Scientist: The target is a DUF1870 family protein from Enterobacteriaceae.

Target sequence: MNALELQAIRHIFAMTVEESARYIARDDNVVAWQQWEKGEREIPDDIVRICSEMKAKRKLRINAIIDKIKGVLEILCHSSNI

Starting antibody Fv, numbered sequentially along each chain: VH: EVQLVESGGGLVQPGGSLRLSCAASGFTIINAYIHWVRQAPGKGLEWVGWISTRRGDKDYADSVKGRFTISADTSKNTAYLQMNSLRAEDTAVYYCARISNYTAYWGQGTLVTVSS VL: DIQMTQSPSSLSASVGDRVTITCRASQDIDDLLAWYQQKPGKAPKLLIYSADDLGSGVPSRFSGSGSGTDFTLTISSLQPEDFATYYCQQNFDARYTFGQGTKVEIK

Here is the predicted structure of the unmutated complex.
């Protein structure tokens, strides 16, 4: 995970740097998080793992919602043909 | 350059104990998940456990839980695997590794033989 | 824990052949899968990360594909130095699990 990918994940989850330092890193260290996003320090393995897991779980939830939407549209199409 | 070097392997009797060391260089273990992975002779890879000193977390495979303890000394940049109540099925080459989603650095391995 | 099932367990092929190894996860792991090569007496070497990204210094004849539960490692033109055992590993859960391995032998 590079600095741009870390920033992109934070933006996808609509989190501020302060919120990410508090809830993801659990250290309230805004300066450290800014340094990771600027590429000035190596991103620790735990931050990489947590952010990668968040991204993967979000994708799974979106796919489940899409499948439900497709199922509803199929039902509505059959009902309109009655 | 990233290196991990295991040491402390050898021959031990069943029920015995052994401590393995994993000396890291080229990175600080504070920033890493350090994993232990073992491979019995002629068999596949089996994950043993991991430690994160940054979060203060560790986890173990069910096959070793309660018998093995992973620890770290950040001042020496070294991780440890304490193995107690050893069994014949614990005979393996033991690797320490830094594994992320993007990279994997492995030590050379150290052989542990548990035999009468 | 997430089970990883590799197929086949072994194969023999000639130099220049296209070789395909498959790996199936017991649950959706997105693209969080790695492939390793291991030669006798050596530590595993990372070939592919994130399902399809080539590891550092890995020849371009190696490629990976898949996402979700089904993954493939391909060697487009088998070379004598590719005699090894290959493992898949899931990176979705920190409780890592490996496939049982696929031994590739050169005819």
């Amino acid at each position: 995970m590079n600095a741009l990918e870390l920033q992109a994940i934070r933006h996808i989850f609509a989190m501020t740097v302060e919120e990410s330092a508090r809830y993801i890193a659990r250290d309230d260290n805004v300066v450290a998080w800014q340094q990771w996003e600027k590429g000035e320090r190596e991103i620790p393995d735990d931050i990489v793992r947590i952010c990668s897991e968040m991204k993967a779980k979000r994708k799974l939830r979106i796919n489940a919602i899409i499948d439900k939407i497709k199922g509803v549209l199929e039902i509505l199409c059959h009902s309109s043909n009655i | 350059e990233v290196q991990l070097v295991e040491s402390g392997g050898g021959l031990v009797q069943p029920g015995g104990s052994l401590r393995l060391s994993c000396a890291a260089s080229g990175f600080t273990i504070i920033n890493a998940y350090i994993h232990w992975v073992r491979q019995a002779p002629g068999k596949g890879l089996e994950w043993v456990g991991w430690i994160s000193t940054r979060r203060g977390d560790k986890d173990y495979a069910d096959s070793v839980k309660g018998r093995f303890t992973i620890s770290a000394d950040t001042s020496k940049n070294t991780a440890y695997l304490q193995m107690n109540s050893l069994r014949a099925e614990d005979t393996a080459v033991y690797y320490c590794a830094r594994i992320s989603n993007y990279t994997a650095y492995w030590g050379q391995g150290t052989l542990v033989t548990v035999s009468s | 824990d997430i089970q990883m099932t590799q197929s086949p367990s072994s194969l023999s092929a000639s130099v220049g052949d296209r070789v395909t190894i498959t790996c199936r996860a017991s649950q959706d792991i997105d693209d969080l899968l790695a492939w390793y090569q291991q030669k006798p007496g050596k530590a595993p070497k990372l070939l592919i990360y994130s399902a399809d990204d080539l590891g550092s210094g890995v020849p371009s004849r190696f490629s990976g594909s898949g996402s979700g539960t089904d993954f493939t490692l391909t060697i487009s033109s088998l070379q004598p130095e590719d005699f090894a055992t290959y493992y898949c590993q899931q990176n979705f859960d920190a409780r890592y699990t490996f496939g049982q391995g696929t031994k590739v032998e050169i005819k």

All structures and binding effects here are computed, not measured.

What happens with A to R at position 32 and R to W at position 55, both in VH?

Colleague: The pair is predicted to be deleterious. VH A32 only grazes target D45, but VH R55 forms a salt bridge with target D46, hydrogen-bonds to the I24 backbone and rests against I50. Tryptophan cannot supply that charge, though the variant has no reliable pose and either mutation could be responsible.

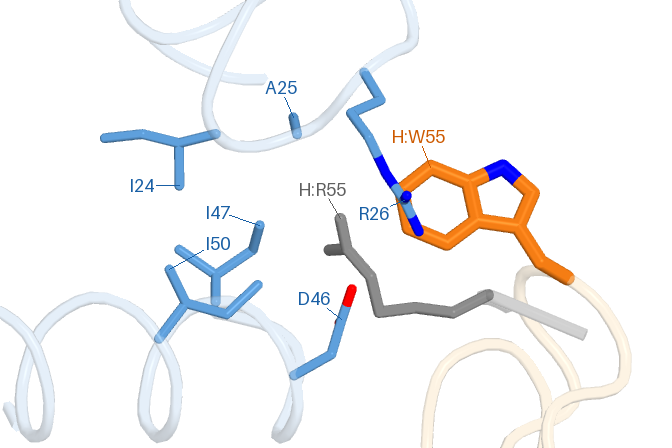
VH R55W on the parent's pose near target I24, D46 and I50, with the old side chain gray, the new one orange and the target blue. In every panel, a dashed line is a polar contact in that particular model; the discussion ignores those that don't recur across predictions.

Scientist: And F to L at VL position 92?

Colleague: The calculation favors it, and it becomes the parent sequence. Phenylalanine lies against target A56 and L60 and hydrogen-bonds to R49 through its backbone. Leucine only brushes target E53 and A56, and VH N101 loses its hydrogen bond to target S52, so the contacts don't explain the gain.

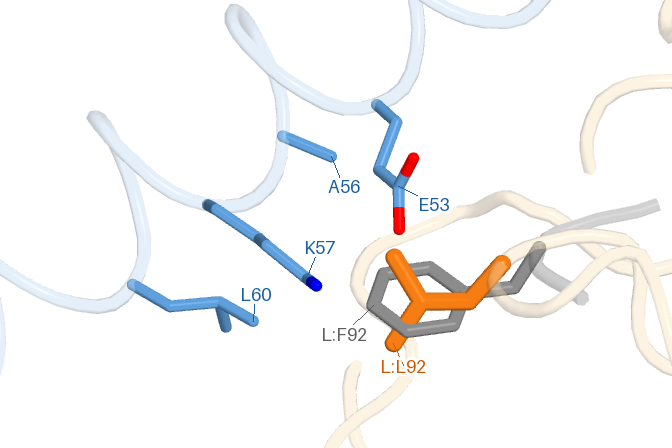
VL F92L beside target E53, A56, K57 and L60.

Scientist: What about Y to R at position 33 with R to V at position 54 in VH?

Colleague: That design is strongly disfavored and has no dependable pose. In the parent, VH Y33 sits against target D45, D46 and R49, while VH R54 forms salt bridges with target D27 and D46. Losing those bridges and putting a positive charge near target R49 could both hurt.

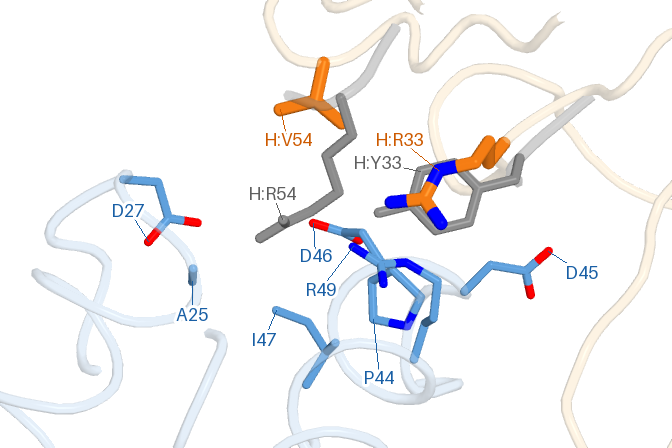
VH Y33R and R54V on the parent's pose, near target D27, D45, D46 and R49.

Scientist: Suppose VH position 55 goes from R to S.

Colleague: The prediction is deleterious. Serine hardly reaches target R26 and D46, giving up arginine's salt bridge, hydrogen bond and packing. A new salt bridge from VH D57 to target R26 apparently doesn't compensate.

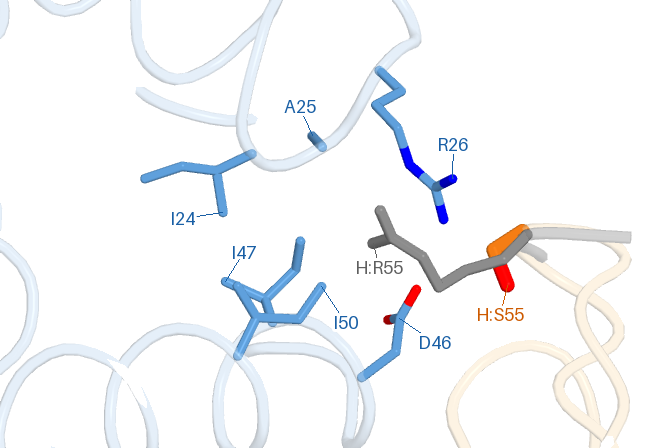
VH R55S near target I24, R26, D46 and I50.

Scientist: How do Y to E at position 33 and T to P at position 53 fare in VH?

Colleague: Together they are predicted to be beneficial, and both enter the parent sequence. Glutamate keeps tyrosine's packing and backbone hydrogen bond to target D45, and adds a salt bridge to target R49, which VH W50 now also touches. VH position 53 makes no lasting target contact before or after. The bridge is a plausible explanation, but proline may contribute by stiffening the loop.

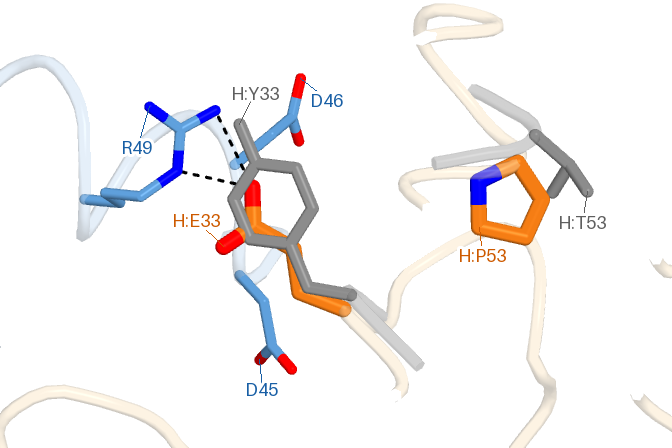
VH Y33E and T53P with target D45, D46 and R49.

Scientist: What of R to D at VH position 55 plus D to L at VL position 28?

Colleague: The calculation strongly disfavors them and finds no trustworthy pose. Aspartate would face target D46 with a like charge where arginine makes a salt bridge. VL D28, which touches target L60, changes too, so the blame can't be assigned.

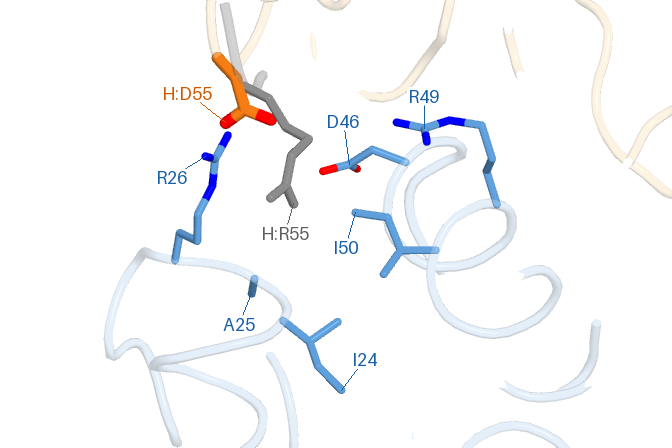
VH R55D on the parent's pose, near target R26, D46 and R49.

Scientist: And R to K at VH position 55?

Colleague: That is predicted to be neutral, so arginine stays. Lysine loses the contacts with target I24, D46 and I50, but leans on target R26 and hydrogen-bonds to its backbone. Given the serine result, a long, positive side chain may matter more than that particular salt bridge.

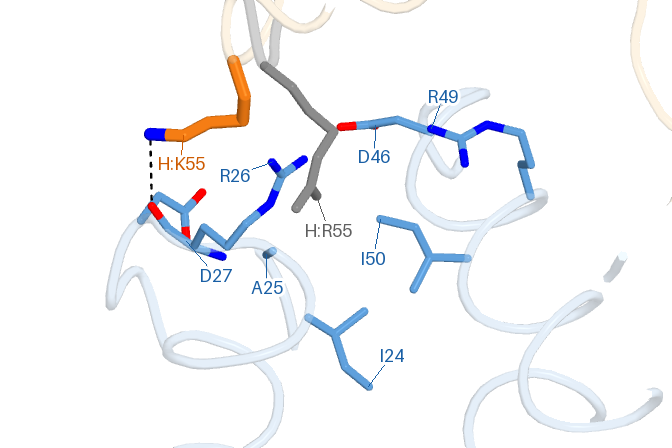
VH R55K among target I24, R26, D46 and I50.

Scientist: What about N to R at VH position 31 with D to S at VL position 30?

Colleague: The pair comes out neutral in the calculation and isn't kept. Like asparagine, the arginine touches target P44 and makes a backbone-to-backbone hydrogen bond with target D45, which needs no particular side chain. VL S30 still touches target A56 but loses the salt bridge to K59. That bridge may be dispensable, unless the other mutation offsets its loss.

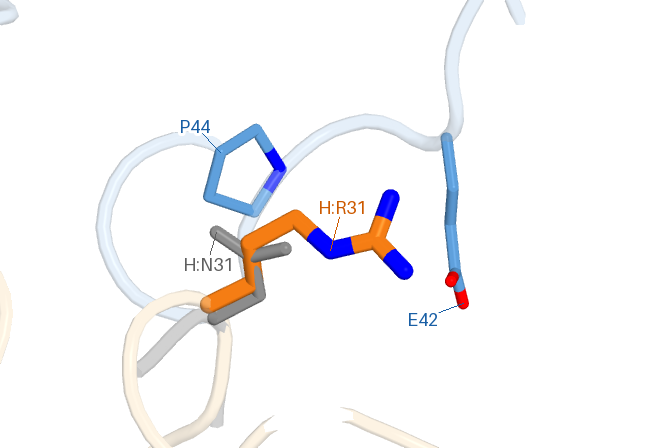
VH N31R beside target E42 and P44.

Scientist: Take N to P at VH position 101 and D to E at VL position 93.

Colleague: This design is favored by the calculation and becomes the parent sequence. VH N101, hydrogen-bonded to target S52 in the outgoing parent, gives way to a proline resting on target R49. VL D93 has no stable target contact, whereas the longer glutamate reaches target K57 for a salt bridge, despite lying near E53. Either mutation, or both, could supply the gain.

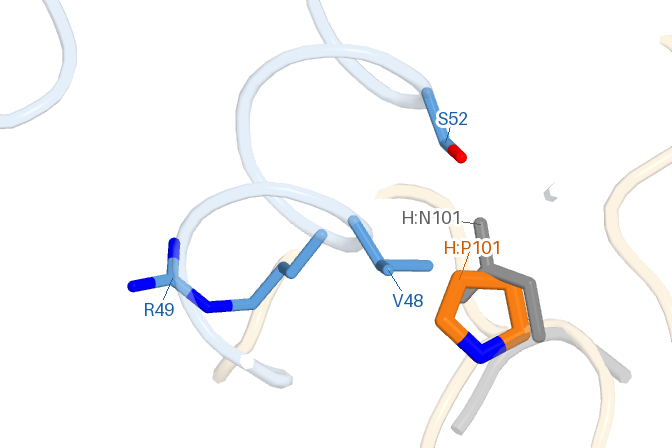
VH N101P near target V48, R49 and S52.

Scientist: What does S to T at VH position 52 do?

Colleague: It is predicted to be deleterious. Threonine presses on target D46, which serine only skims, but VH E33 and R54 stop packing there and VH N31 loses its packing on target P44. The extra methyl group may crowd its neighbors.

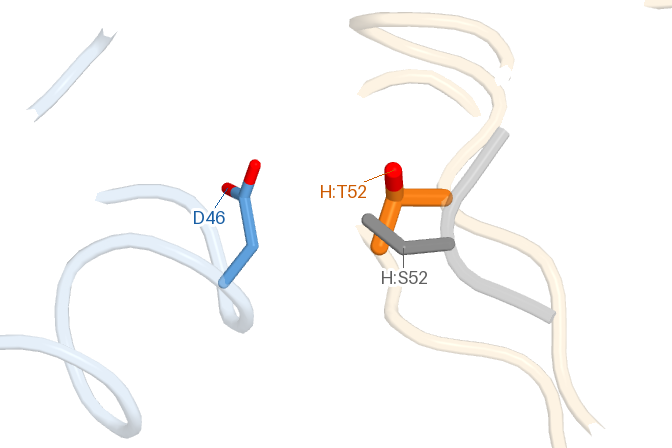
VH S52T beside target D46.

Scientist: And R to V at position 55 with R to D at position 98 in VH?

Colleague: The predicted effect is strongly deleterious, with no credible pose. VH R98 forms salt bridges with target E42 and D45, and VH R55 with target D46. All would be lost, and aspartate would probably repel the acidic patch, though the two effects can't be separated.

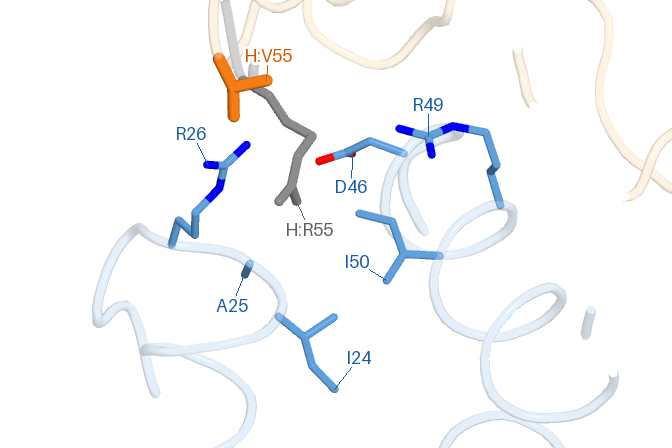
VH R55V on the parent's pose, near target I24, D46 and I50.

Scientist: How about E to R at VH position 33?

Colleague: The calculation strongly disfavors it, and no convincing pose emerges. Glutamate pairs with target R49, so arginine likely turns attraction into repulsion, even with target D45 and D46 nearby.

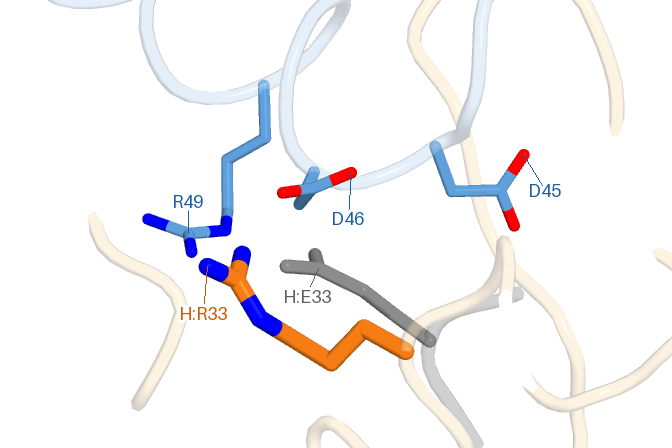
VH E33R on the parent's pose, with target D45, D46 and R49.

Scientist: And E to D at that position?

Colleague: A neutral change is predicted, and glutamate remains. Aspartate keeps the salt bridge to target R49 and the backbone hydrogen bond to D45, though it packs less widely and VH R54 loses its bridge to target D27. Charge seems to count for more than length here.

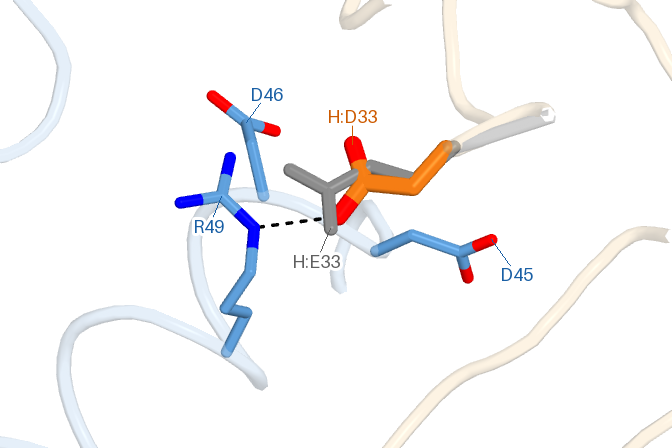
VH E33D with target D45, D46 and R49.

Scientist: What happens with A to D at VH position 32 and L to Y at VL position 92?

Colleague: They are predicted to be strongly deleterious, leaving the pose unresolved. Replacing VH A32 puts an acid near target D45, while tyrosine adds bulk where VL L92 now lies against target K57. Repulsion, crowding or both may be responsible.

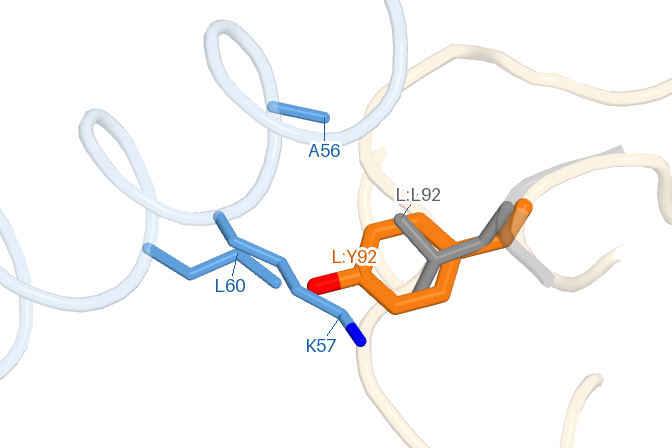
VL L92Y on the parent's pose, near target A56, K57 and L60.

Scientist: What about G to D at VH position 56?

Colleague: The calculation rates it neutral, and glycine stays. Neither residue holds a contact with the target, which may explain the tolerance, although VH R98 loses some packing on target D45.

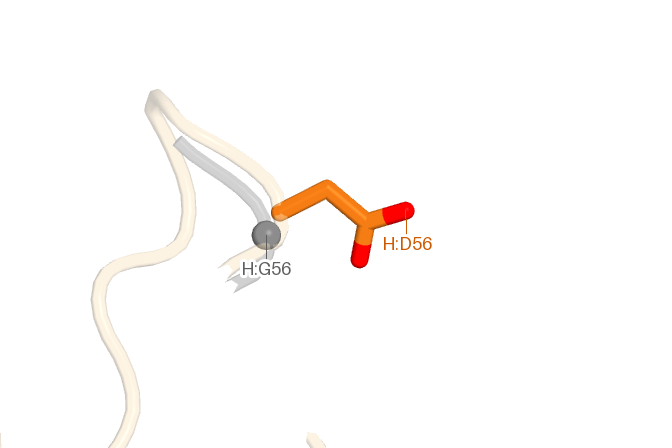
VH G56D, with no target residue near enough to draw.

Scientist: And S to I at VH position 52 with L to Y at VL position 32?

Colleague: That combination is strongly disfavored. Isoleucine presses on target D46 more than serine does, and tyrosine adds target S52 to leucine's contact with A56. Some packing appears elsewhere, but VH N31, R54 and R55 lose theirs on target P44, D46 and I50, respectively. This resembles the threonine result and suggests crowding at VH position 52, though tyrosine may share the blame.

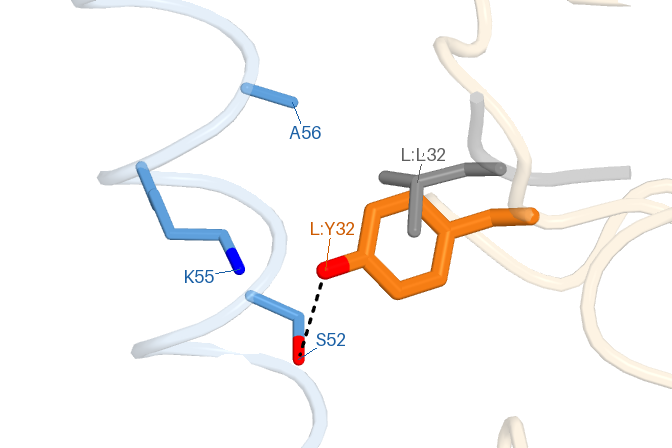
VL L32Y near target S52, K55 and A56.

Scientist: Which design is best overall?

Colleague: The one combining VH E33, P53 and P101 with VL L92 and E93. It is predicted to be far better than the start, with moderate confidence in its interface.

Its sequences are: VH: EVQLVESGGGLVQPGGSLRLSCAASGFTIINAEIHWVRQAPGKGLEWVGWISPRRGDKDYADSVKGRFTISADTSKNTAYLQMNSLRAEDTAVYYCARISPYTAYWGQGTLVTVSS VL: DIQMTQSPSSLSASVGDRVTITCRASQDIDDLLAWYQQKPGKAPKLLIYSADDLGSGVPSRFSGSGSGTDFTLTISSLQPEDFATYYCQQNLEARYTFGQGTKVEIK

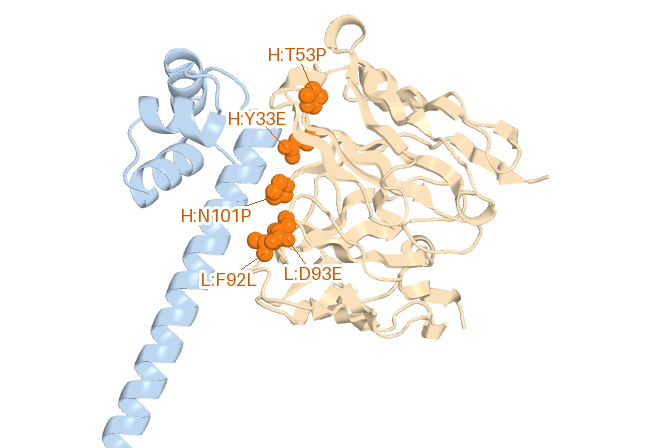
The final complex, with the target pale blue, the binder pale orange and the mutated side chains as orange spheres.

Scientist: So what does this target want from a binder?

Colleague: The predictions favor matching its charges locally. Arginines at VH positions 54, 55 and 98 meet target D27, E42, D45 and D46, with lysine tolerated at 55. Target R49 suits an acid at VH position 33, with VH W50, VH P101 and VL A94 packed around it. Near target K57, the calculation favors leucine over phenylalanine at VL position 92, and glutamate at VL position 93, judged only alongside VH P101.

The predictions argue against arginine at VH position 33, serine at VH position 55 and branched side chains in place of VH S52. Replacing VH R54 or R98, or putting a charge at VH position 32, also looks risky, although that evidence comes only from paired mutations.